The target is ribonuclease VapC from Jiangella.

Target sequence: MIIVDASVVAEALRDHTSGYMSVLMTGEAAAPAHVDAEVLSVLRGLVRGGHLKGEDLPAYVEALATAPIDRLDVPVLLSTAVTMFDNLSAYDALYVAAAMHHDARLATRDRGMAQIASRLGVPLVAVT

Starting binder sequence: SYRRRKFLQMTAFVLTRFYIAMRKVNERLEESDDGEEREELEEEAEDIVEFFSNLLKNVIKMFA

Here is the predicted structure of the unmutated complex.
């Protein structure tokens, strides 16, 4: 199992050459269910910022909806996530908590999340 | 079944991502008048076809 965060999913949707699409295609990708809301927020920001055409948004939403990511229950992660609040937002803490709870590796583009996860003994996925 | 749903999901994802990638290259080709730039974009399109073709073959093999 590889936990993916919104940064990884959004990059896989935008750039197939980044290696993040290959992470999704392993069949081992999973994420807490809030990942979909975060990726939608990224896509909305890209459209509002002029980095994505509004007419292209339906195709990206379909790619997100079909993305081969197992969605994980959030309630079991809450008690672990709150222990990280000195260093991580609630959204970021849930990804690290999921990796800890499921004994999984973490894939993220967020250096702060990667650093905290590494300190907690969560293995990181190297993407080239 | 789970395997059939996963296969259909991964196939749909590959095809949707292929559509997005090709749409971007085609838009750049429509905007380009430079012969060297157009040749580079046509090579990029060929690389996209090869990348997603190989990816789809791997999906088929994974669920064979």
């Amino acid at each position: 199992m590889i936990i993916v965060d919104a940064s990884v999913v959004a990059e896989a949707l935008r750039d197939h050459t980044s290696g993040y699409m290959s992470v999704l295609m392993t069949g081992e990708a999973a994420a807490p269910a809030h990942v979909d809301a975060e990726v939608l927020s990224v896509l909305r920001g890209l459209v509002r910022g002029g980095h994505l055409k509004g007419e292209d948004l339906p195709a990206y939403v379909e790619a997100l909806a079909t993305a081969p990511i197992d969605r994980l229950d959030v309630p079991v992660l809450l008690s672990t996530a709150v222990t990280m609040f000195d260093n991580l937002s609630a959204y970021d803490a849930l990804y690290v908590a999921a990796a800890m709870h499921h004994d999984a590796r973490l894939a993220t583009r967020d250096r702060g999340m990667a650093q905290i996860a590494s300190r907690l003994g969560v293995p990181l996925v190297a993407v080239t | 079944s789970y395997r059939r749903r996963k296969f259909l999901q991964m196939t749909a994802f590959v095809l949707t991502r292929f559509y997005i990638a090709m749409r971007k290259v085609n838009e750049r080709l429509e905007e380009s008048d430079d012969g060297e730039e157009r040749e580079e974009l046509e090579e990029e399109a060929e690389d996209i076809v090869e990348f997603f073709s190989n990816l789809l073959k791997n999906v088929i093999k994974m669920f064979a």

All structures and binding outcomes here are predictions from modeled complexes, not measurements.

## Variant 1: E39A

Predicted binding after E39A is about the same as for the template, the best design so far and initially the starting sequence. Neither glutamate nor alanine at this site in the binder's second helix makes steady contact with the target, so the charge appears dispensable. The template stands.

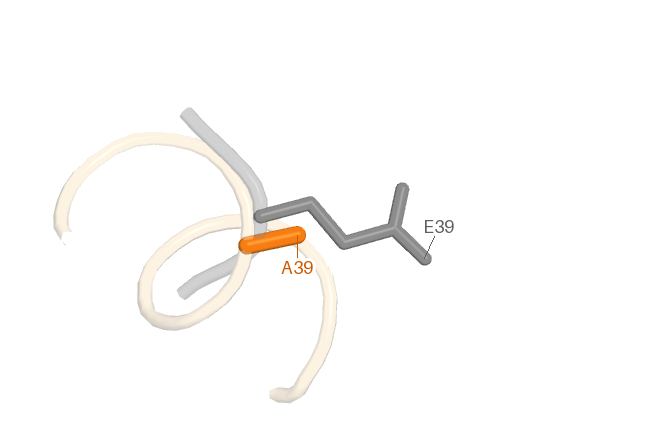
E39A, with old side chains in gray and new ones in orange; target residues are blue in these close-ups, but none is near enough to draw here. The close-ups each come from a single predicted structure, whose polar contacts are dashed; some don't hold up in repeat predictions, and the text doesn't count them.

## Variant 2: F13L

F13L pushes predicted binding downward. In the binder's first helix, F13 lies against a largely nonpolar patch formed by target L13, M21, L24, M25, A63, T66, A67 and P68. Leucine reaches only M21, L24 and P68, and binder Q9 loses its hydrogen bonds to the backbone of target T66 and A67. Leucine is hydrophobic but probably too small to span the patch. F13 stays.

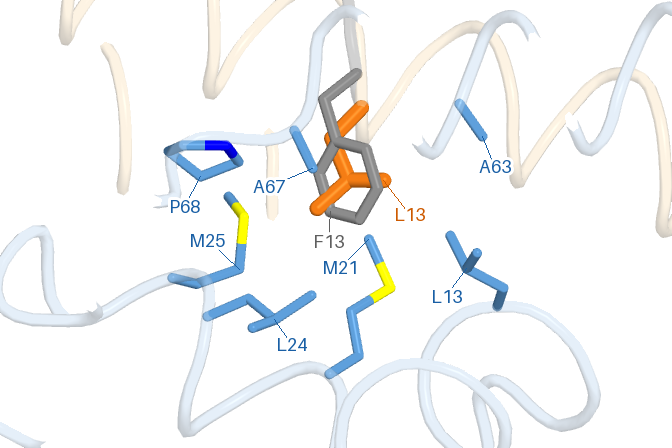
F13L beside target L13, M21, L24, M25, A63, A67 and P68.

## Variant 3: F13V/Y19E

F13V/Y19E leaves the binder's modeled hold far looser than the template's. No reliable bound arrangement emerges, so the new contacts are unknown. Valine shrinks the side chain on the nonpolar patch, while glutamate puts a charge where binder Y19 rested on target A59. Either could contribute, and neither is kept.

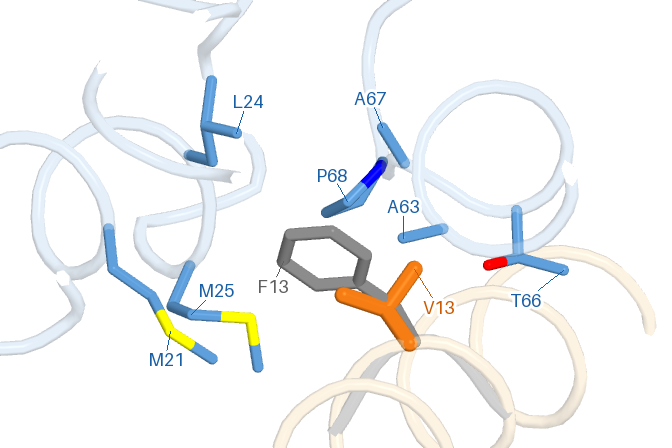
F13V laid onto the template's pose, with target M21, L24, M25, A63, T66, A67 and P68.

## Variant 4: F13N

The binder bearing F13N is predicted to underperform the template by a wide margin, and its position on the target is uncertain. Asparagine is small and polar, and the nonpolar side chains that surrounded phenylalanine would offer its amide few hydrogen-bond partners. The edit is dropped.

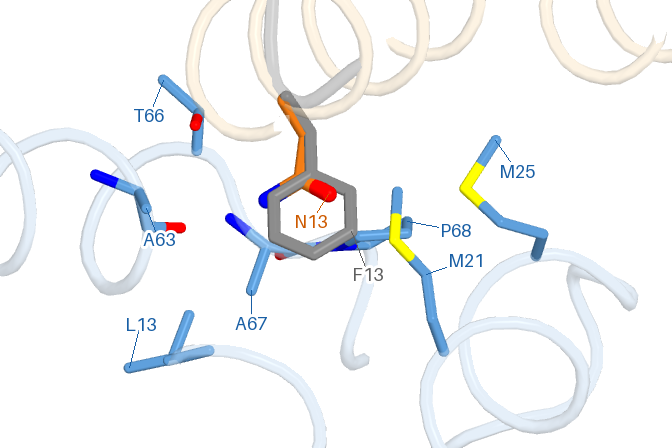
F13N laid onto the template's pose, with target L13, M21, M25, A63, T66, A67 and P68.

## Variant 5: F52T/L55I

For F52T/L55I, the direction of predicted binding is steeply downward. In the second helix, binder F52 lies against target H16 and M21, and binder L55 against target M21 and M25. Threonine makes no lasting contact, and isoleucine only grazes the methionines. Thinner packing around target M21 is a plausible cause, though the edits cannot be judged separately. Both are discarded.

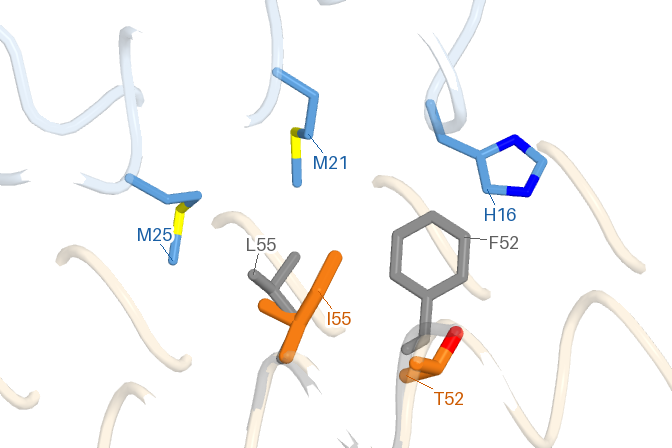
F52T/L55I near target H16, M21 and M25.

## Variant 6: R23K/E27D

The R23K/E27D variant is expected to associate with the target more readily than the template. Both sites are in the first helix, facing charged residues. Binder K23 keeps arginine's salt bridges to target E55 and D56 and adds packing against D56, although it approaches the like charge of target K53. Binder D27, like the glutamate before it, pairs with K53 while sitting near the acidic E55 and D56.

The shorter side chains may fit this cluster more snugly, but the contacts change little and neither edit can be credited alone. This variant becomes the template.

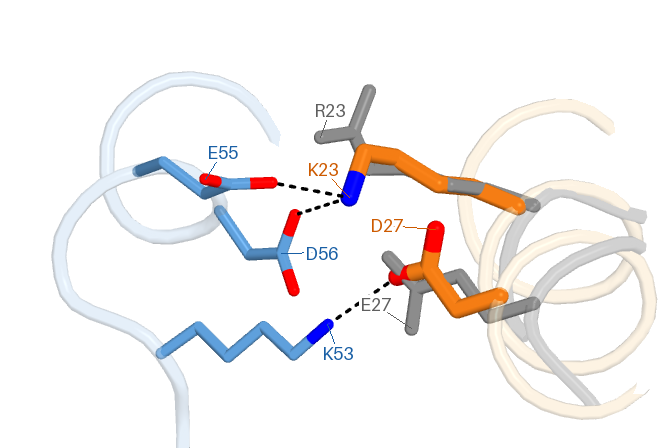
R23K/E27D with target K53, E55 and D56.

## Variant 7: R17F/I20F

Predicted binding after R17F/I20F is greatly reduced. Binder R17, in the first helix, packs against target L13 and M21 and hydrogen-bonds to the backbone of target A12 and L13. Phenylalanine loses those bonds but adds target A63. Binder F20 keeps isoleucine's contacts with target A59 and Y60 and adds D56.

Meanwhile, binder Q9 and A12 stop packing on target T66, and binder F13 loses target L24. The rigid rings may shift the helix out of its best fit. The template is retained.

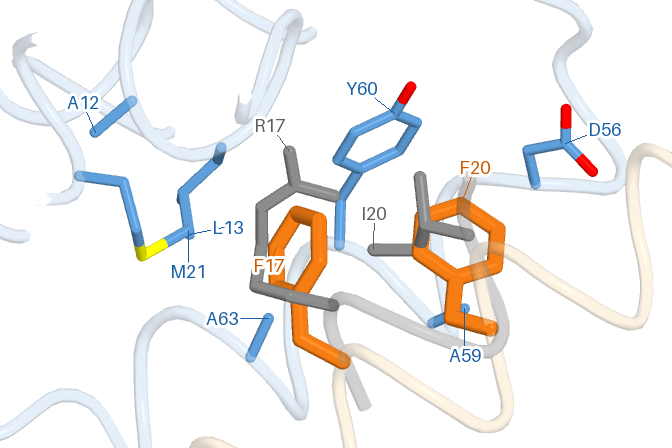
R17F/I20F among target A12, L13, M21, D56, A59, Y60 and A63.

## Variant 8: F13L

On the template carrying K23 and D27, F13L pushes predicted binding sharply downward. Leucine touches target M21, L24, M25 and P68 but misses L13, A63, T66 and A67. Binder A12 and T16 also lose target T66 and E62, respectively. The edits at the charged cluster apparently cannot offset the missing ring, and F13 stays.

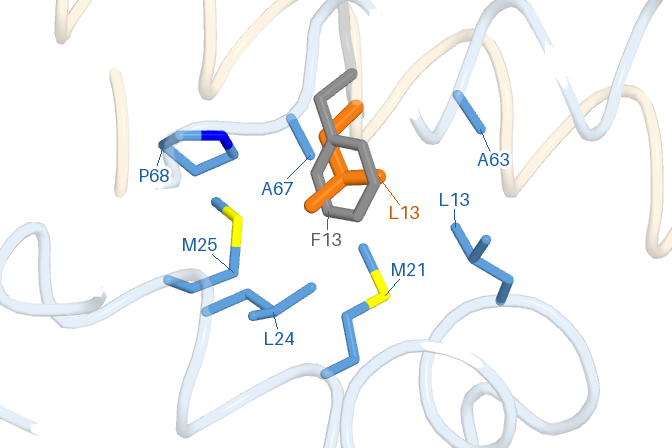
F13L with target L13, M21, L24, M25, A63, A67 and P68.

## Variant 9: F13V/R17S

F13V/R17S leaves the modeled hold looser than the template's. Valine reaches only target M21, A67 and P68, while serine loses arginine's backbone hydrogen bonds and merely brushes target L13 and M21. Binder F52 and L55 also lose target M21. Shortening both side chains probably leaves the nonpolar patch poorly covered. Neither edit is kept.

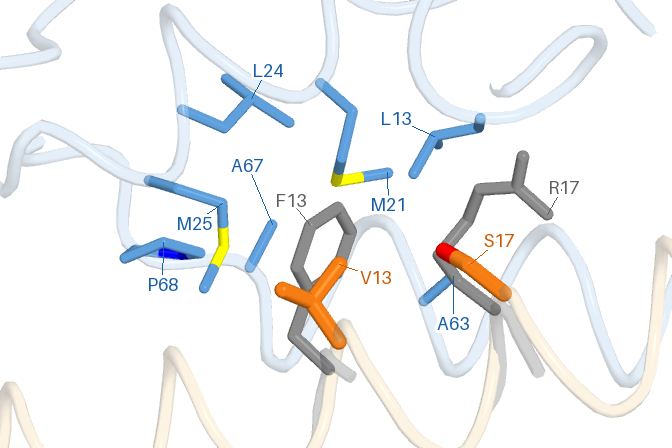
F13V/R17S facing target L13, M21, L24, M25, A63, A67 and P68.

## Variant 10: I48T

The binder bearing I48T is predicted to perform like the template. Isoleucine in the second helix rests against H16 in a target loop, whereas threonine hardly reaches it. This contact seems to matter little, perhaps because binder F51 and F52 also cover the histidine. The template keeps I48.

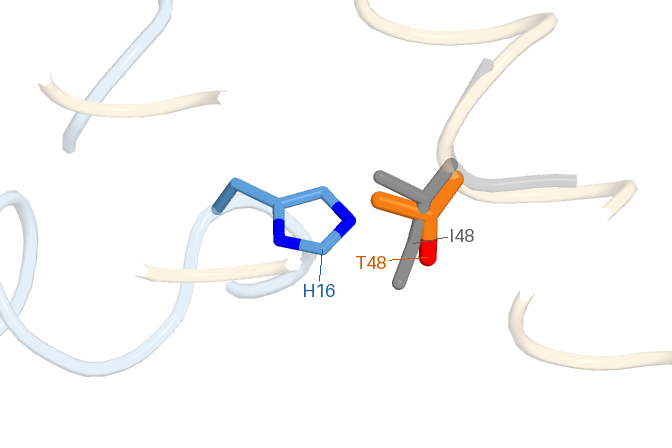
I48T next to target H16.

## Variant 11: L8R

For L8R, predicted binding moves in neither direction. The site is in the binder's first helix, but neither leucine nor arginine steadily touches the target. The added charge finds no partner there, and the edit is not carried forward.

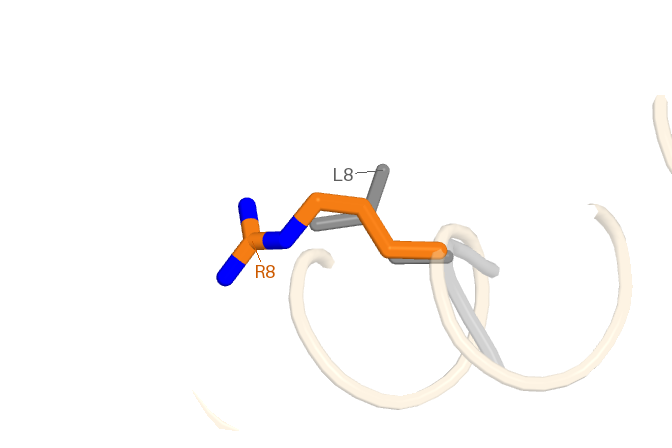
L8R, with no target residue close enough to draw.

## Variant 12: T16V

The T16V variant is expected to associate about as readily as the template. Threonine and valine have similar shapes, and both pack from the first helix against target E62 and A63. The hydroxyl therefore seems unnecessary. The template keeps T16.

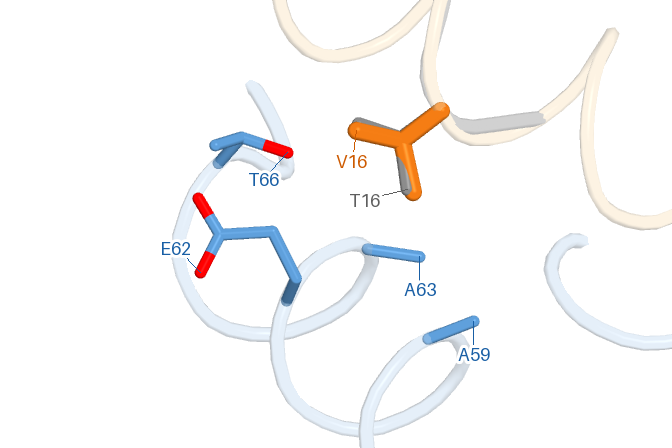
T16V beside target A59, E62, A63 and T66.

## Variant 13: R17K/F52M

Predicted binding after R17K/F52M is much reduced, and the model cannot place the binder with confidence. Lysine keeps the charge but lacks the guanidinium group that bonded to the target backbone. Methionine removes the ring that lay against target H16 and M21. The loss cannot be assigned to either edit, and both are dropped.

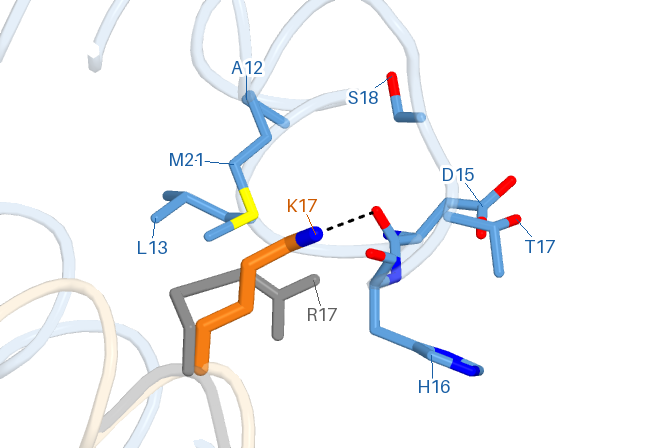
R17K near target A12, L13, D15, H16, T17, S18 and M21.

## Variant 14: F13I

F13I pushes predicted binding far downward, leaving no dependable pose to inspect. Isoleucine is hydrophobic, but it branches close to the backbone and lacks phenylalanine's broad face. Together with the leucine result, this suggests that the patch needs size and shape as well as nonpolar character. F13 stays.

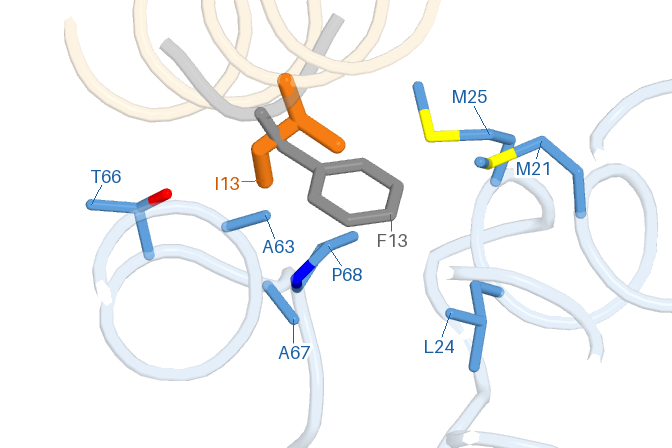
F13I with target M21, L24, M25, A63, T66, A67 and P68.

## Variant 15: I48Q/L55A

I48Q/L55A leaves the binder with a looser predicted hold than the template. Glutamine still packs against target H16, but alanine loses leucine's contacts with target M21 and M25, even as binder F51 picks up M21. Since position 48 tolerated threonine, L55A is the likelier cause, although it is not tested alone. The template stands.

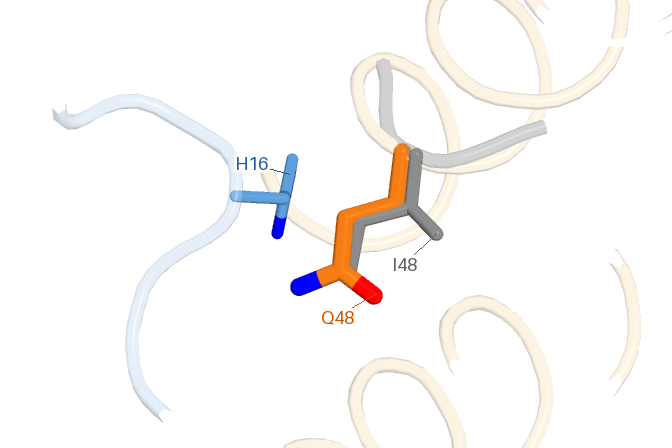
I48Q beside target H16.

## Variant 16: N26Q

The binder bearing N26Q performs like the template in the predictions. Neither amide at this first-helix site makes steady target contact. Binder K23 loses its packing against target D56 with no evident cost, which cautions against crediting that contact for the gain from R23K/E27D. The edit is not kept.

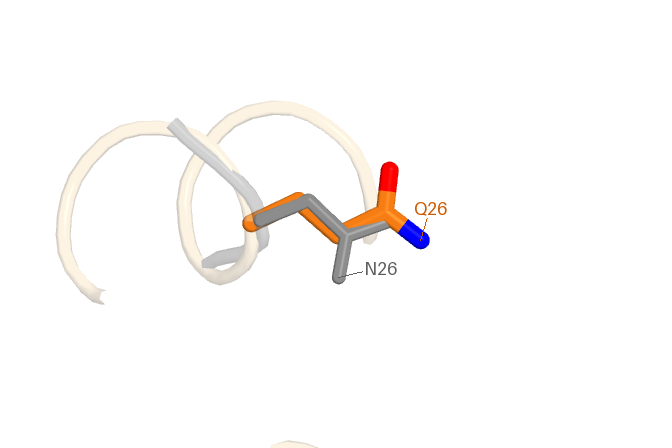
N26Q, with no target residue within drawing range.

## Variant 17: R17M

For R17M, the direction of predicted binding is upward. Methionine preserves the packing against target L13 and M21 while giving up the hydrogen bonds to the backbone of target A12 and L13, so those bonds are evidently not essential.

A flexible, uncharged chain may fill this nonpolar space without the cost of partly burying a charge. Serine is shorter, phenylalanine more rigid and lysine still charged, which fits this reading, although each came with another edit. This variant becomes the template.

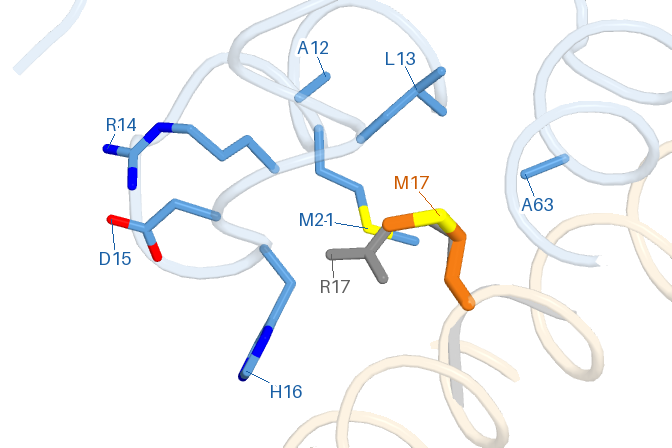
R17M among target A12, L13, R14, D15, H16, M21 and A63.

## Variant 18: T16V

With M17 now beside it, the T16V variant is predicted to associate as readily as the template. Valine again reproduces threonine's packing against target E62 and A63, so the neighboring methionine seems to create no preference between them. T16 is retained.

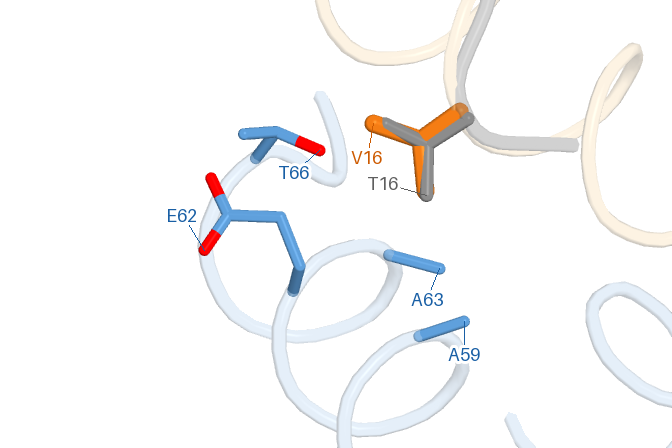
T16V with target A59, E62, A63 and T66.

## Variant 19: T16V/F18D

Predicted binding after T16V/F18D is essentially unchanged. Valine keeps the contacts with target E62 and A63, and binder position 18 has no steady target contact as either phenylalanine or aspartate. Even a drastic change in chemistry can apparently be tolerated off the binding face. Neither edit is adopted.

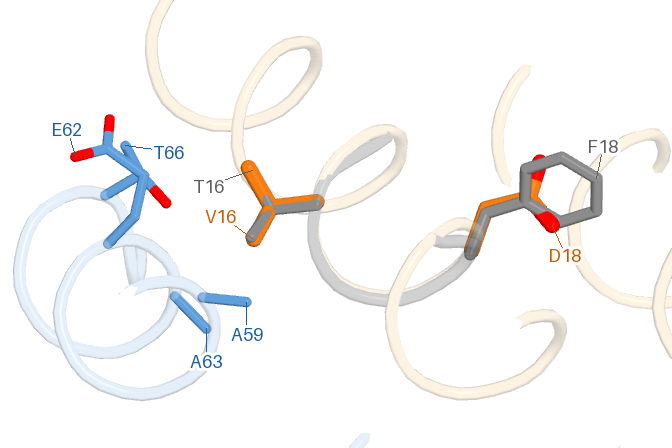
T16V/F18D, with target A59, E62, A63 and T66.

## What the target favors

The best design is variant 17, which carries R17M/R23K/E27D and is predicted to bind far better than the starting design. Its interface is modeled with confidence and includes a hydrogen bond from binder K24 to the backbone of target R14.

Final binder sequence: SYRRRKFLQMTAFVLTMFYIAMKKVNDRLEESDDGEEREELEEEAEDIVEFFSNLLKNVIKMFA

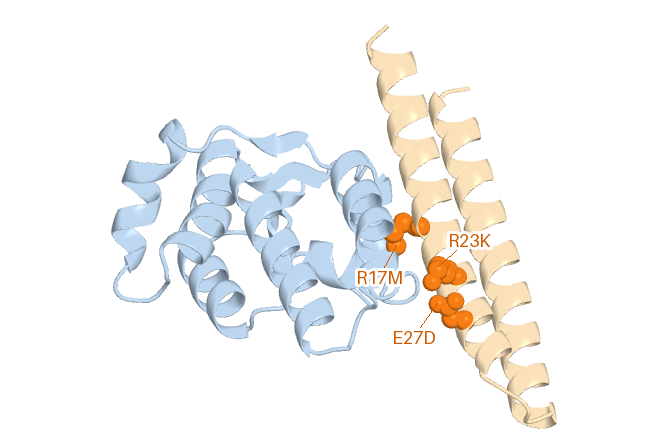
The final complex, with the target pale blue, the binder pale orange and the side chains that differ from the start as orange spheres.

The predictions favor broad nonpolar coverage of the patch around target M21 and M25. Binder position 13 needs a large ring, with phenylalanine outperforming every replacement tried, and position 17 favors flexible, uncharged methionine over arginine. Binder F52 and L55 complete this packing from the second helix, though the evidence for them comes from paired edits.

Toward one end of the first helix, the predictions favor binder K23 and D27 together, opposite target E55, D56 and K53. Toward the other, binder K6 pairs with target D70 and binder Q9 bonds to the backbone of target T66 and A67, although neither is tested by an edit. Binder position 16 accepts threonine or valine, and the changes tried at 8, 18, 26, 39 and 48 appear to matter little.

The predictions argue against smaller or polar side chains at binder position 13, against trimming the packing at 52 and 55, and against placing aromatic rings at 17 and 20 together.